Side-chain changes in a nanobody against a DUF1905 protein

Target, the DUF1905 domain-containing protein of Nocardioides baekrokdamisoli: MAPVEWTVCGVVVEWRGPSPYFFLPMSVEDSAELKIEAAGLEYWGQVAVLVELGGATIETALFPQGDRYMVPLRAAVRRAEGLEVGMELTATVRIRYDR

Starting nanobody: EVQLVESGGGLVQTGGSLRLSCTASGSSISDYVMGWYRQVPGTQYELVAGILTDGSTGYEDSVKGRFTISRDNAKNTLYLQMNSLKPEDTGMYYCAGGEYLRTPDSWGQGTQVTVSS

Computed backbone of the complex, before any changes:
């Protein structure tokens, strides 16, 4: 019925201090669409997703921030993909219905 | 990787209060979504209260207004203040955290809370 994936193109940002937690922000428009599609699937504001990035598929959950969902990029992913703050990145996001 | 140790459970009468503590080592709790979970033996865990990395909090409906989750980053400690306790609050309480509140990556051993009528 509805689209099951979003192509997210954005700039990697750091949310927090000396132990940085990196994020790829979804656009406001994509976030609004995902929020509608995820109705009934949110768990305390989070949505379980699969993220395709480079050659890897990552199971994670979106973090809400304002009008956007933020794709977390954990340290292991960051090191494996050579990610740095300010880098432009393209990823594919799909809702996980098995959670 | 983070290790979590809960304390502060015990036996209390209906209407009483308890404060649970969860001390973390190995990593800063401010880097994770954190929550307090409870379980009656033989059942699934239930998220009772959660705190996101930006400090925003959420509560299960039956505890809203009675329970307060908080953290002290300097002490690397998560708290649950439980007021106006009821017998249905009885259970094993766990501190846990990770990237997703539904499936935390690290769990403590639990602390028993028993509320007598």

The starting nanobody sits on a surface of strands and loops. Its CDR3 meets target Y43, Q46, A48, T60, A61, R74 and R99, CDR1 and CDR2 reach target F63 and W15, and framework L47 lies against target Y43 and W44. Numbering is sequential along each chain and follows no antibody scheme. All structures and outcomes are computational predictions, with no experiment behind them. Each variant is made from, and compared with, the parent: the best design so far.

1. E99S+R102Y, both in CDR3, lowers predicted affinity sharply. In the parent, binder E99 hydrogen-bonds to target Q46 and T60 and forms a salt bridge with R74, while binder R102 rests against target Y43 and R99. Two charges disappear at once, and the variant has no reliable pose to show which change matters.

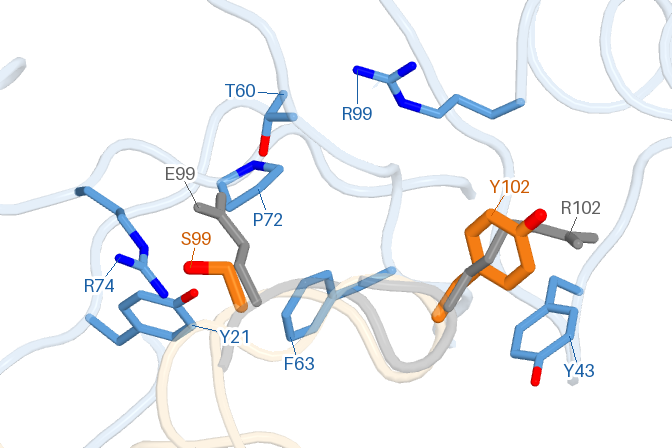
E99S+R102Y laid onto the parent's pose near target Y43, T60, R74 and R99, with old side chains gray, new ones orange and target residues blue. In every panel, a dashed line is a polar contact in that particular model; the description keeps to bonds found in a majority of the models.

2. L52Y+D54Y in CDR2 outperforms the parent in silico. Binder L52 has no stable contact, whereas Y52 hydrogen-bonds to the target W44 backbone and packs against Q46 and F63. Binder D54 meets only target W15; Y54 adds F23 and F63, plus hydrogen bonds involving W15 and the P64 backbone. Tyrosine plausibly suits this aromatic patch by offering both a ring and a polar tip. Both changes are kept.

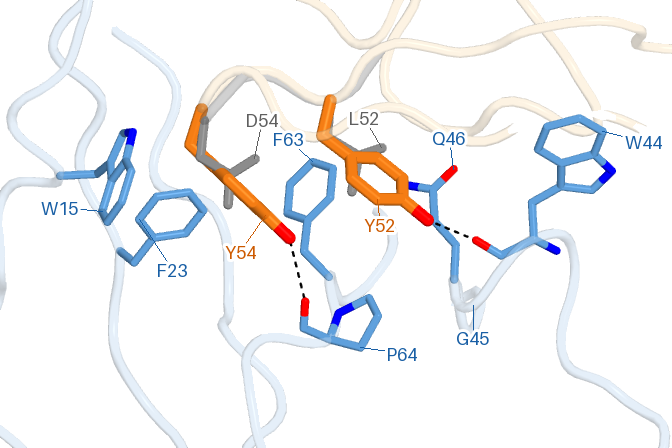
L52Y+D54Y, with the old binder laid onto the new pose, near target W15, F23, W44 and F63.

3. V33E+G58S is predicted to be severely damaging. Binder V33 in CDR1 lies against target F63, and G58 in CDR2 only grazes target W44. The variant cannot be placed with confidence. A carboxylate beside a phenyl ring may be costly, although the serine could also contribute.

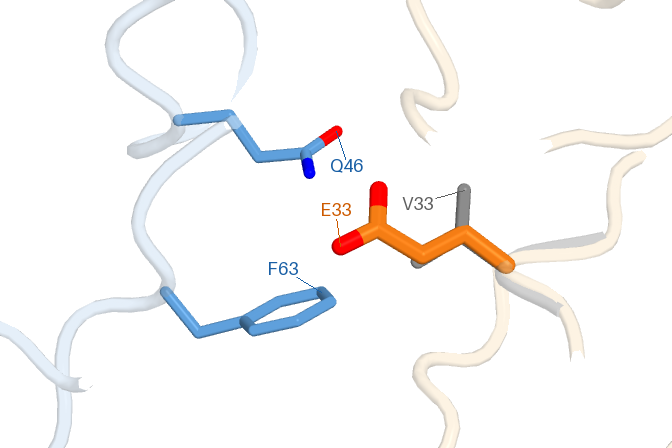
V33E laid onto the parent's pose beside target Q46 and F63.

4. T53I in CDR2 leaves predicted affinity about level. The threonine packs against target Y21, and isoleucine adds W15 and F63. However, binder Y52 trades target F63 for P64, and binder S30 and Y54 lose hydrogen bonds to target S19 and W15. Gains and losses may cancel, and the parent stays.

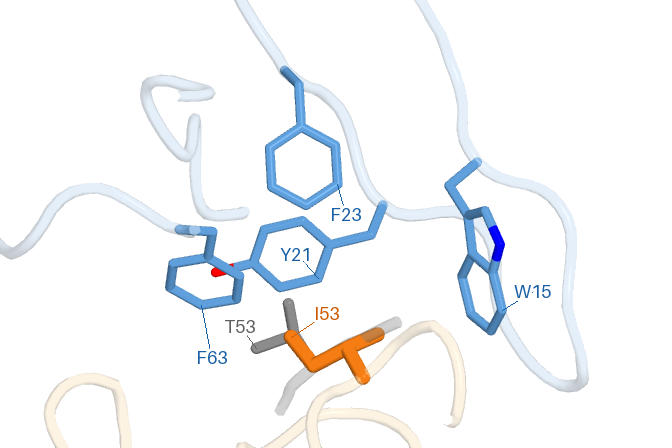
T53I among target W15, Y21, F23 and F63.

5. With S30F in CDR1, predicted affinity rises sharply. The serine's hydrogen bond to target S19 gives way to phenylalanine packing on P18. Binder D31 takes over the S19 bond, binder N73 and Y52 gain target P18 and P64 respectively, and Y54 loses its bond to target W15. An aromatic ring stacks well on proline, which may help settle CDR1 against this loop. The change is carried forward.

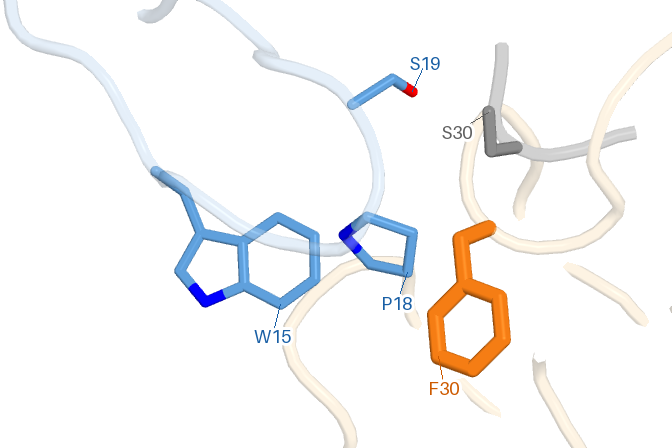
S30F near target W15, P18 and S19.

6. T53W+E99F underperforms in silico. Binder W53 extends from target Y21 to F23, F63 and P72, while binder Y54 loses F23. Binder F99 keeps the backbone bond to target Q46 and packs on E59, T60 and R74, but cannot form the glutamate's side-chain hydrogen bond or salt bridge. Either bulky ring might fit poorly despite the added packing.

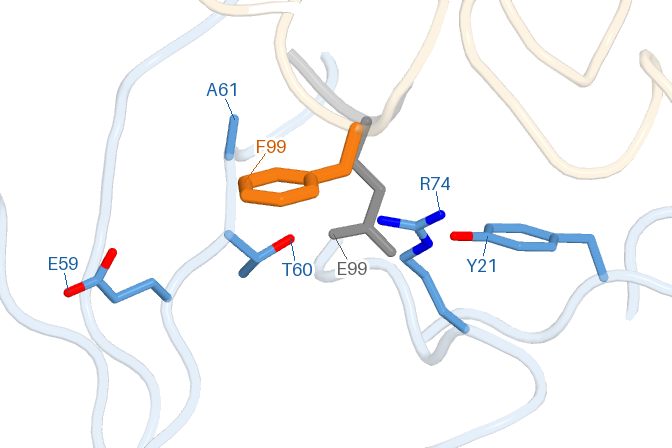
E99F near target E59, T60, A61 and R74.

7. Y54L+G58R is predicted to be harmful. Binder L54 still covers target W15, F23 and F63 and reaches Q65, but lacks the tyrosine's hydrogen bond to the P64 backbone. Binder R58 leans on target W44, Y32 gains target R74, and V33 loses target F63. The missing ring and hydroxyl are a plausible cost, though the arginine's share is unknown.

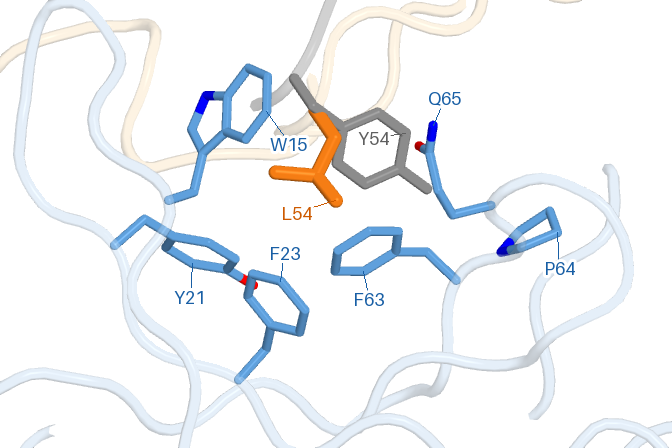
Y54L near target W15, F23, F63, P64 and Q65.

8. Predicted affinity falls steeply with Y52S+L101D. Serine is probably too short to replace binder Y52 against target W44, Q46 and P64. In CDR3, aspartate puts a charge where L101 lies against target Y43. Either could disrupt the interface, and no dependable pose emerges.

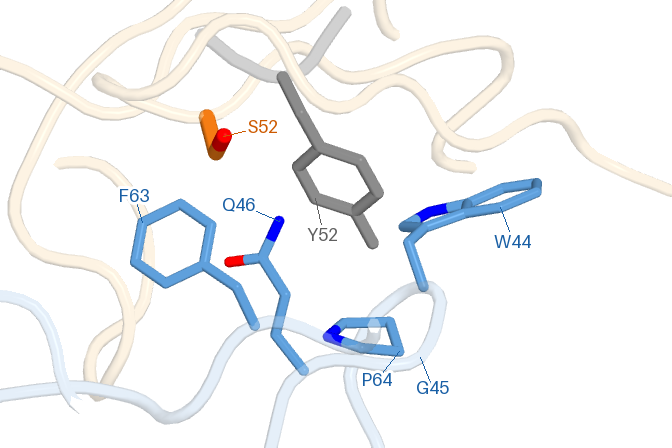
Y52S near target W44, Q46, F63 and P64.

9. Y59E in CDR2 is predicted to be harmless, with no clear gain. Both tyrosine and glutamate merely brush target W44, which suggests a peripheral position. The parent is retained.

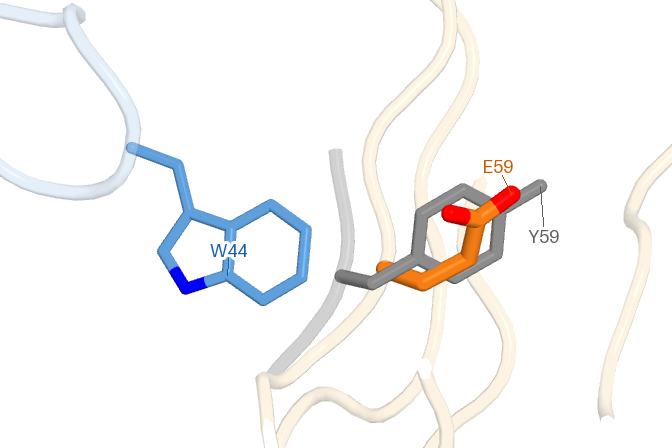
Y59E beside target W44.

10. D31T+G50K increases predicted affinity. In CDR2, lysine packs against target W44, which the glycine scarcely reaches; its long aliphatic stem and positive tip both suit an indole ring. Binder T31 gives up the bond to target S19 and only skims Y21. Nearby, binder F30 exchanges target P18 for a backbone hydrogen bond to Y21, while Y32 gains target Y21 and a bond to the F22 backbone. The benefit could come from either site, and both changes enter the parent.

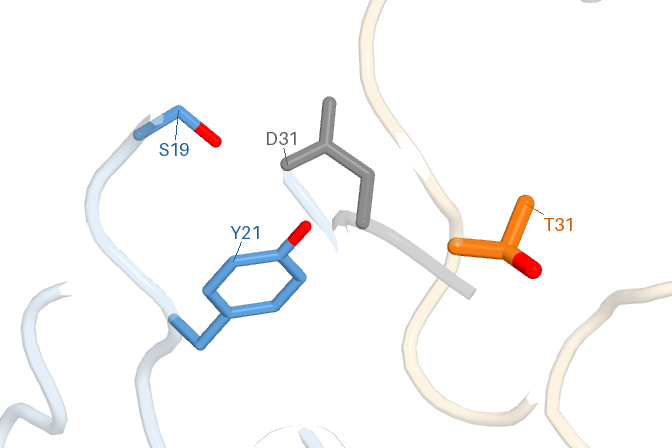
D31T near target S19 and Y21.

11. R102I decreases predicted affinity. Isoleucine keeps target Y43 but leaves target R99, removing a close pairing of positive charges that might have seemed unfavorable. Binder Y100 also loses target Y43, while F30 regains target P18. Arginine may help hold CDR3 against Y43 in a way the shorter, branched side chain cannot.

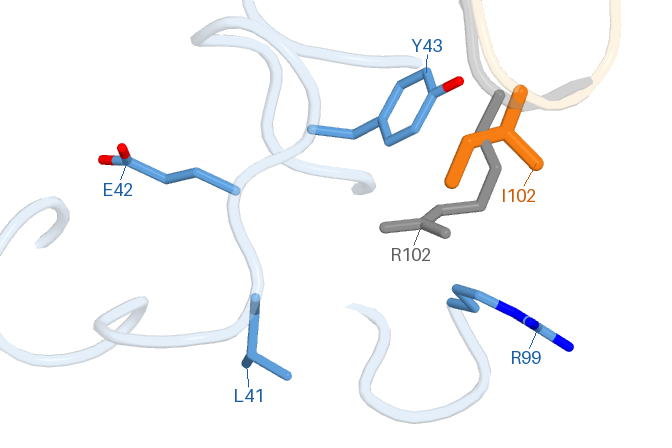
R102I near target L41, E42, Y43 and R99.

12. K50I+Y100L underperforms badly in silico. Binder I50 still packs on target W44. Binder Y100 spans target Y43, Q46, A48 and A61, whereas leucine reaches only T60 and A61. Binder Y52 also loses target Q46, and R102 loses target R99. The contacts point toward the lost ring, but the lysine's charge goes too.

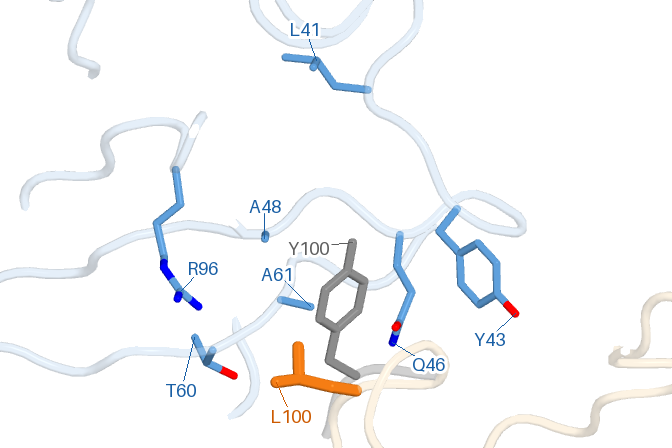
Y100L near target Y43, Q46, A48, T60 and A61.

13. Y59E+E99A is predicted to be tolerated, ranking about level with the parent, which stays. Binder position 59 remains marginal. Binder A99 keeps the backbone bond to target Q46 and packing on R74, but loses the T60 bond and the salt bridge. Binder D105 now pairs with target R74 and may compensate. The glutamate side chain thus looks dispensable here, so its loss alone is a weak explanation for variants 1 and 6.

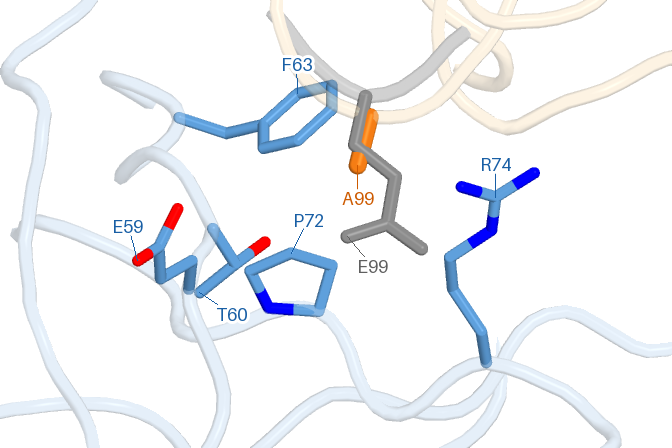
E99A near target E59, T60 and R74.

14. Y54R is predicted to be highly damaging. The parent's tyrosine nestles among target W15, F23, F63 and Q65 and bonds to the P64 backbone. With arginine, the complex has no credible pose. This single change suggests that the largely aromatic patch accommodates a flexible, charged side chain poorly.

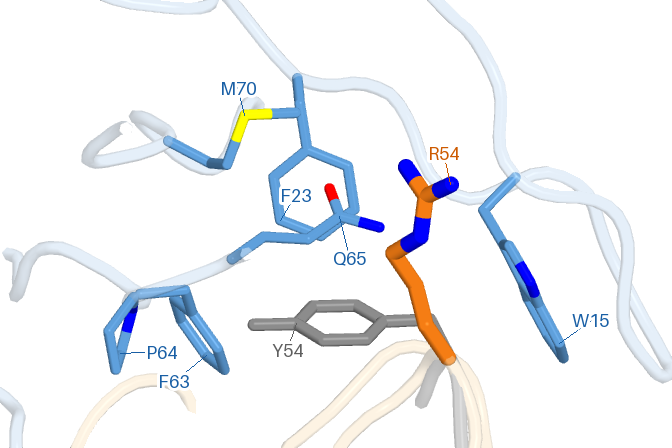
Y54R laid onto the parent's pose near target W15, F23, F63 and P64.

15. Y59K+L101K brings a large fall in predicted affinity. Binder L101 packs against target Y43 and Q46 and makes a backbone bond to Q46, but the variant's placement is uncertain. Since binder position 59 hardly engages the target, K101 is the likelier cause. As in variant 8, a charge replaces this leucine.

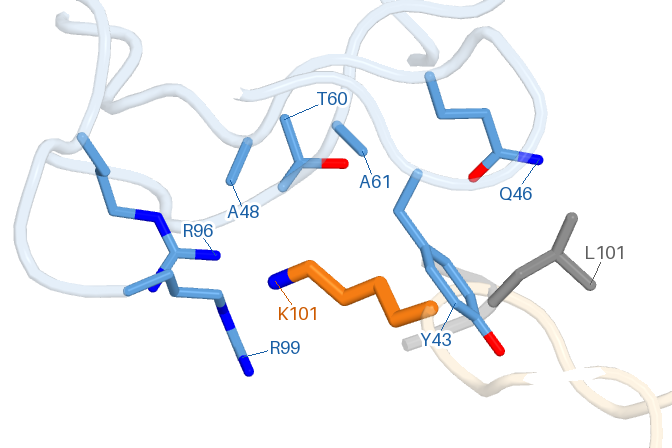
L101K near target Y43, Q46, R96 and R99.

16. Y32F+G58M is predicted to be very harmful. Binder Y32 in CDR1 contacts target Y21, F23, F63, P72 and R74 and hydrogen-bonds to the backbones of F22 and L73. Phenylalanine lacks its hydroxyl, while methionine adds bulk beside target W44. No trustworthy pose results, and the two effects cannot be separated.

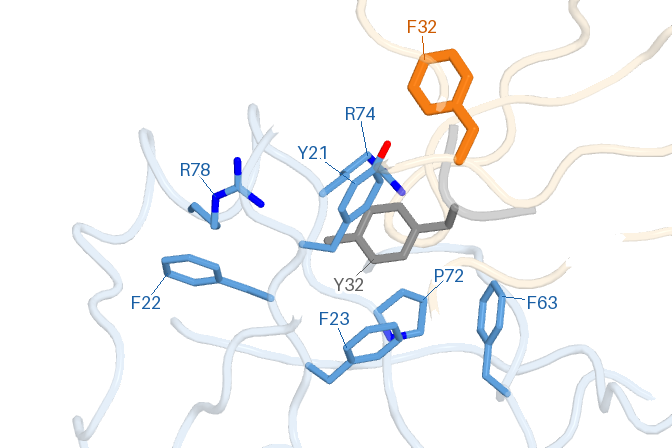
Y32F laid onto the parent's pose near target Y21, F22, F23, P72 and R74.

17. With Y100F, predicted affinity decreases. The ring keeps the same target partners, Y43, Q46, A48 and A61, while binder R102 loses target R99 and F30 regains target P18. The hydroxyl evidently matters, but the contacts do not reveal why.

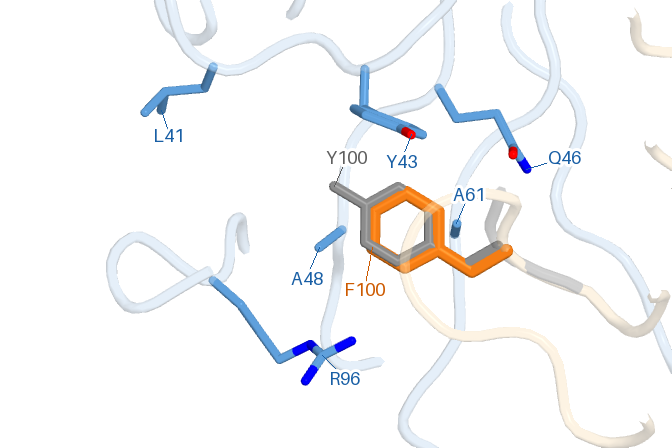
Y100F near target Y43, Q46, A48 and A61.

18. Y100F+L101F underperforms the parent by a wide margin in silico. Binder F101 preserves the leucine's contacts with target Y43 and Q46, but F100 now reaches only target T60 and A61. Binder L47 loses target Y43, and R102 loses target R99. The drop exceeds that of Y100F alone, suggesting that a ring at 101 crowds its neighbors.

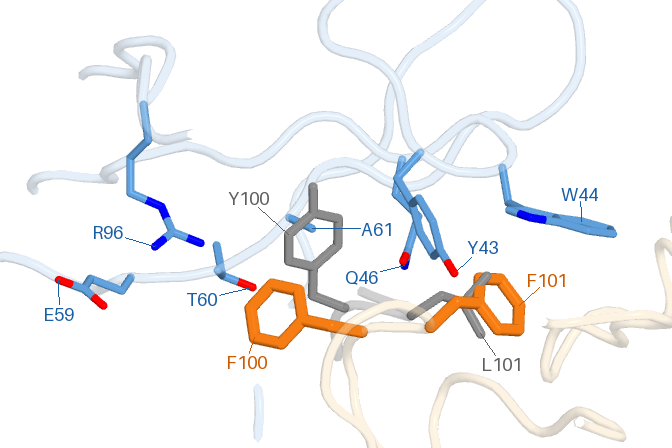
Y100F+L101F near target Y43, Q46, T60 and A61.

19. Y32R+T53I is predicted to be advantageous. Binder R32 has no lasting target contact, giving up the tyrosine's whole network, while I53 adds target F63 to the threonine's W15, Y21 and F23. CDR1 rearranges: S28 bonds to target S19, T31 packs on target Y21, and F30 swaps its Y21 bond for target P18. Binder R102 loses target R99. T53I alone is neutral in an earlier parent, so the gain may depend on the pairing, perhaps because removing Y32 makes room for isoleucine. Both changes are kept.

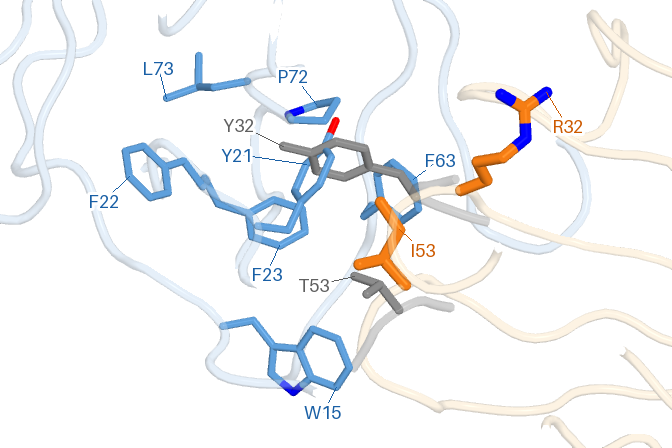
Y32R+T53I near target W15, Y21, F22, F23 and F63.

Variant 19 is the best design overall. It carries S30F+D31T+Y32R+G50K+L52Y+T53I+Y54Y's original change D54Y, has a confidently modelled interface, and far outperforms the starting nanobody in silico.

Final nanobody: EVQLVESGGGLVQTGGSLRLSCTASGSSIFTRVMGWYRQVPGTQYELVAKIYIYGSTGYEDSVKGRFTISRDNAKNTLYLQMNSLKPEDTGMYYCAGGEYLRTPDSWGQGTQVTVSS

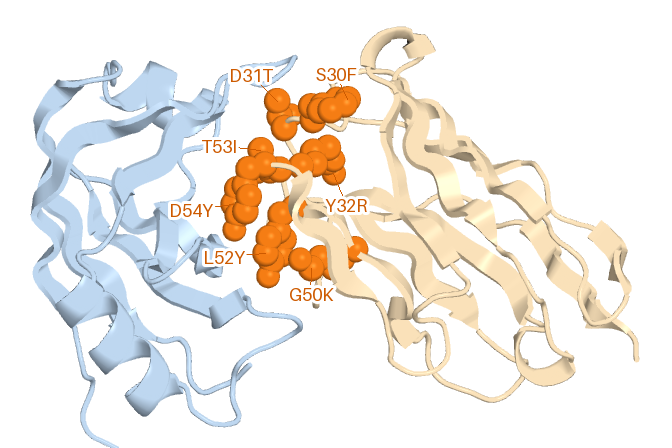
The final complex, with the target pale blue, the binder pale orange and side chains that differ from the start shown as orange spheres.

The predictions favor a binder that covers the target's exposed aromatic residues with uncharged side chains. Around target W15, Y21, F23 and F63, that means binder Y54, supported by V33 and I53, with Y52 bridging to the target W44 backbone. Phenylalanine at binder 30 suits the target's P18 loop, and lysine at 50 appears compatible with target W44. Around target Y43 and Q46, the predictions favor tyrosine at binder 100, leucine at 101 and arginine at 102, along with backbone bonds from 99 and 101 to Q46. Binder 59 and 99 accept some variation, and 32 need not touch the target.

The clearest things to avoid are arginine at binder 54, phenylalanine at 100 and isoleucine at 102. Charges at 33 or 101, a ring at 101 and replacements for G58 also look unfavorable, although each appears only alongside another change.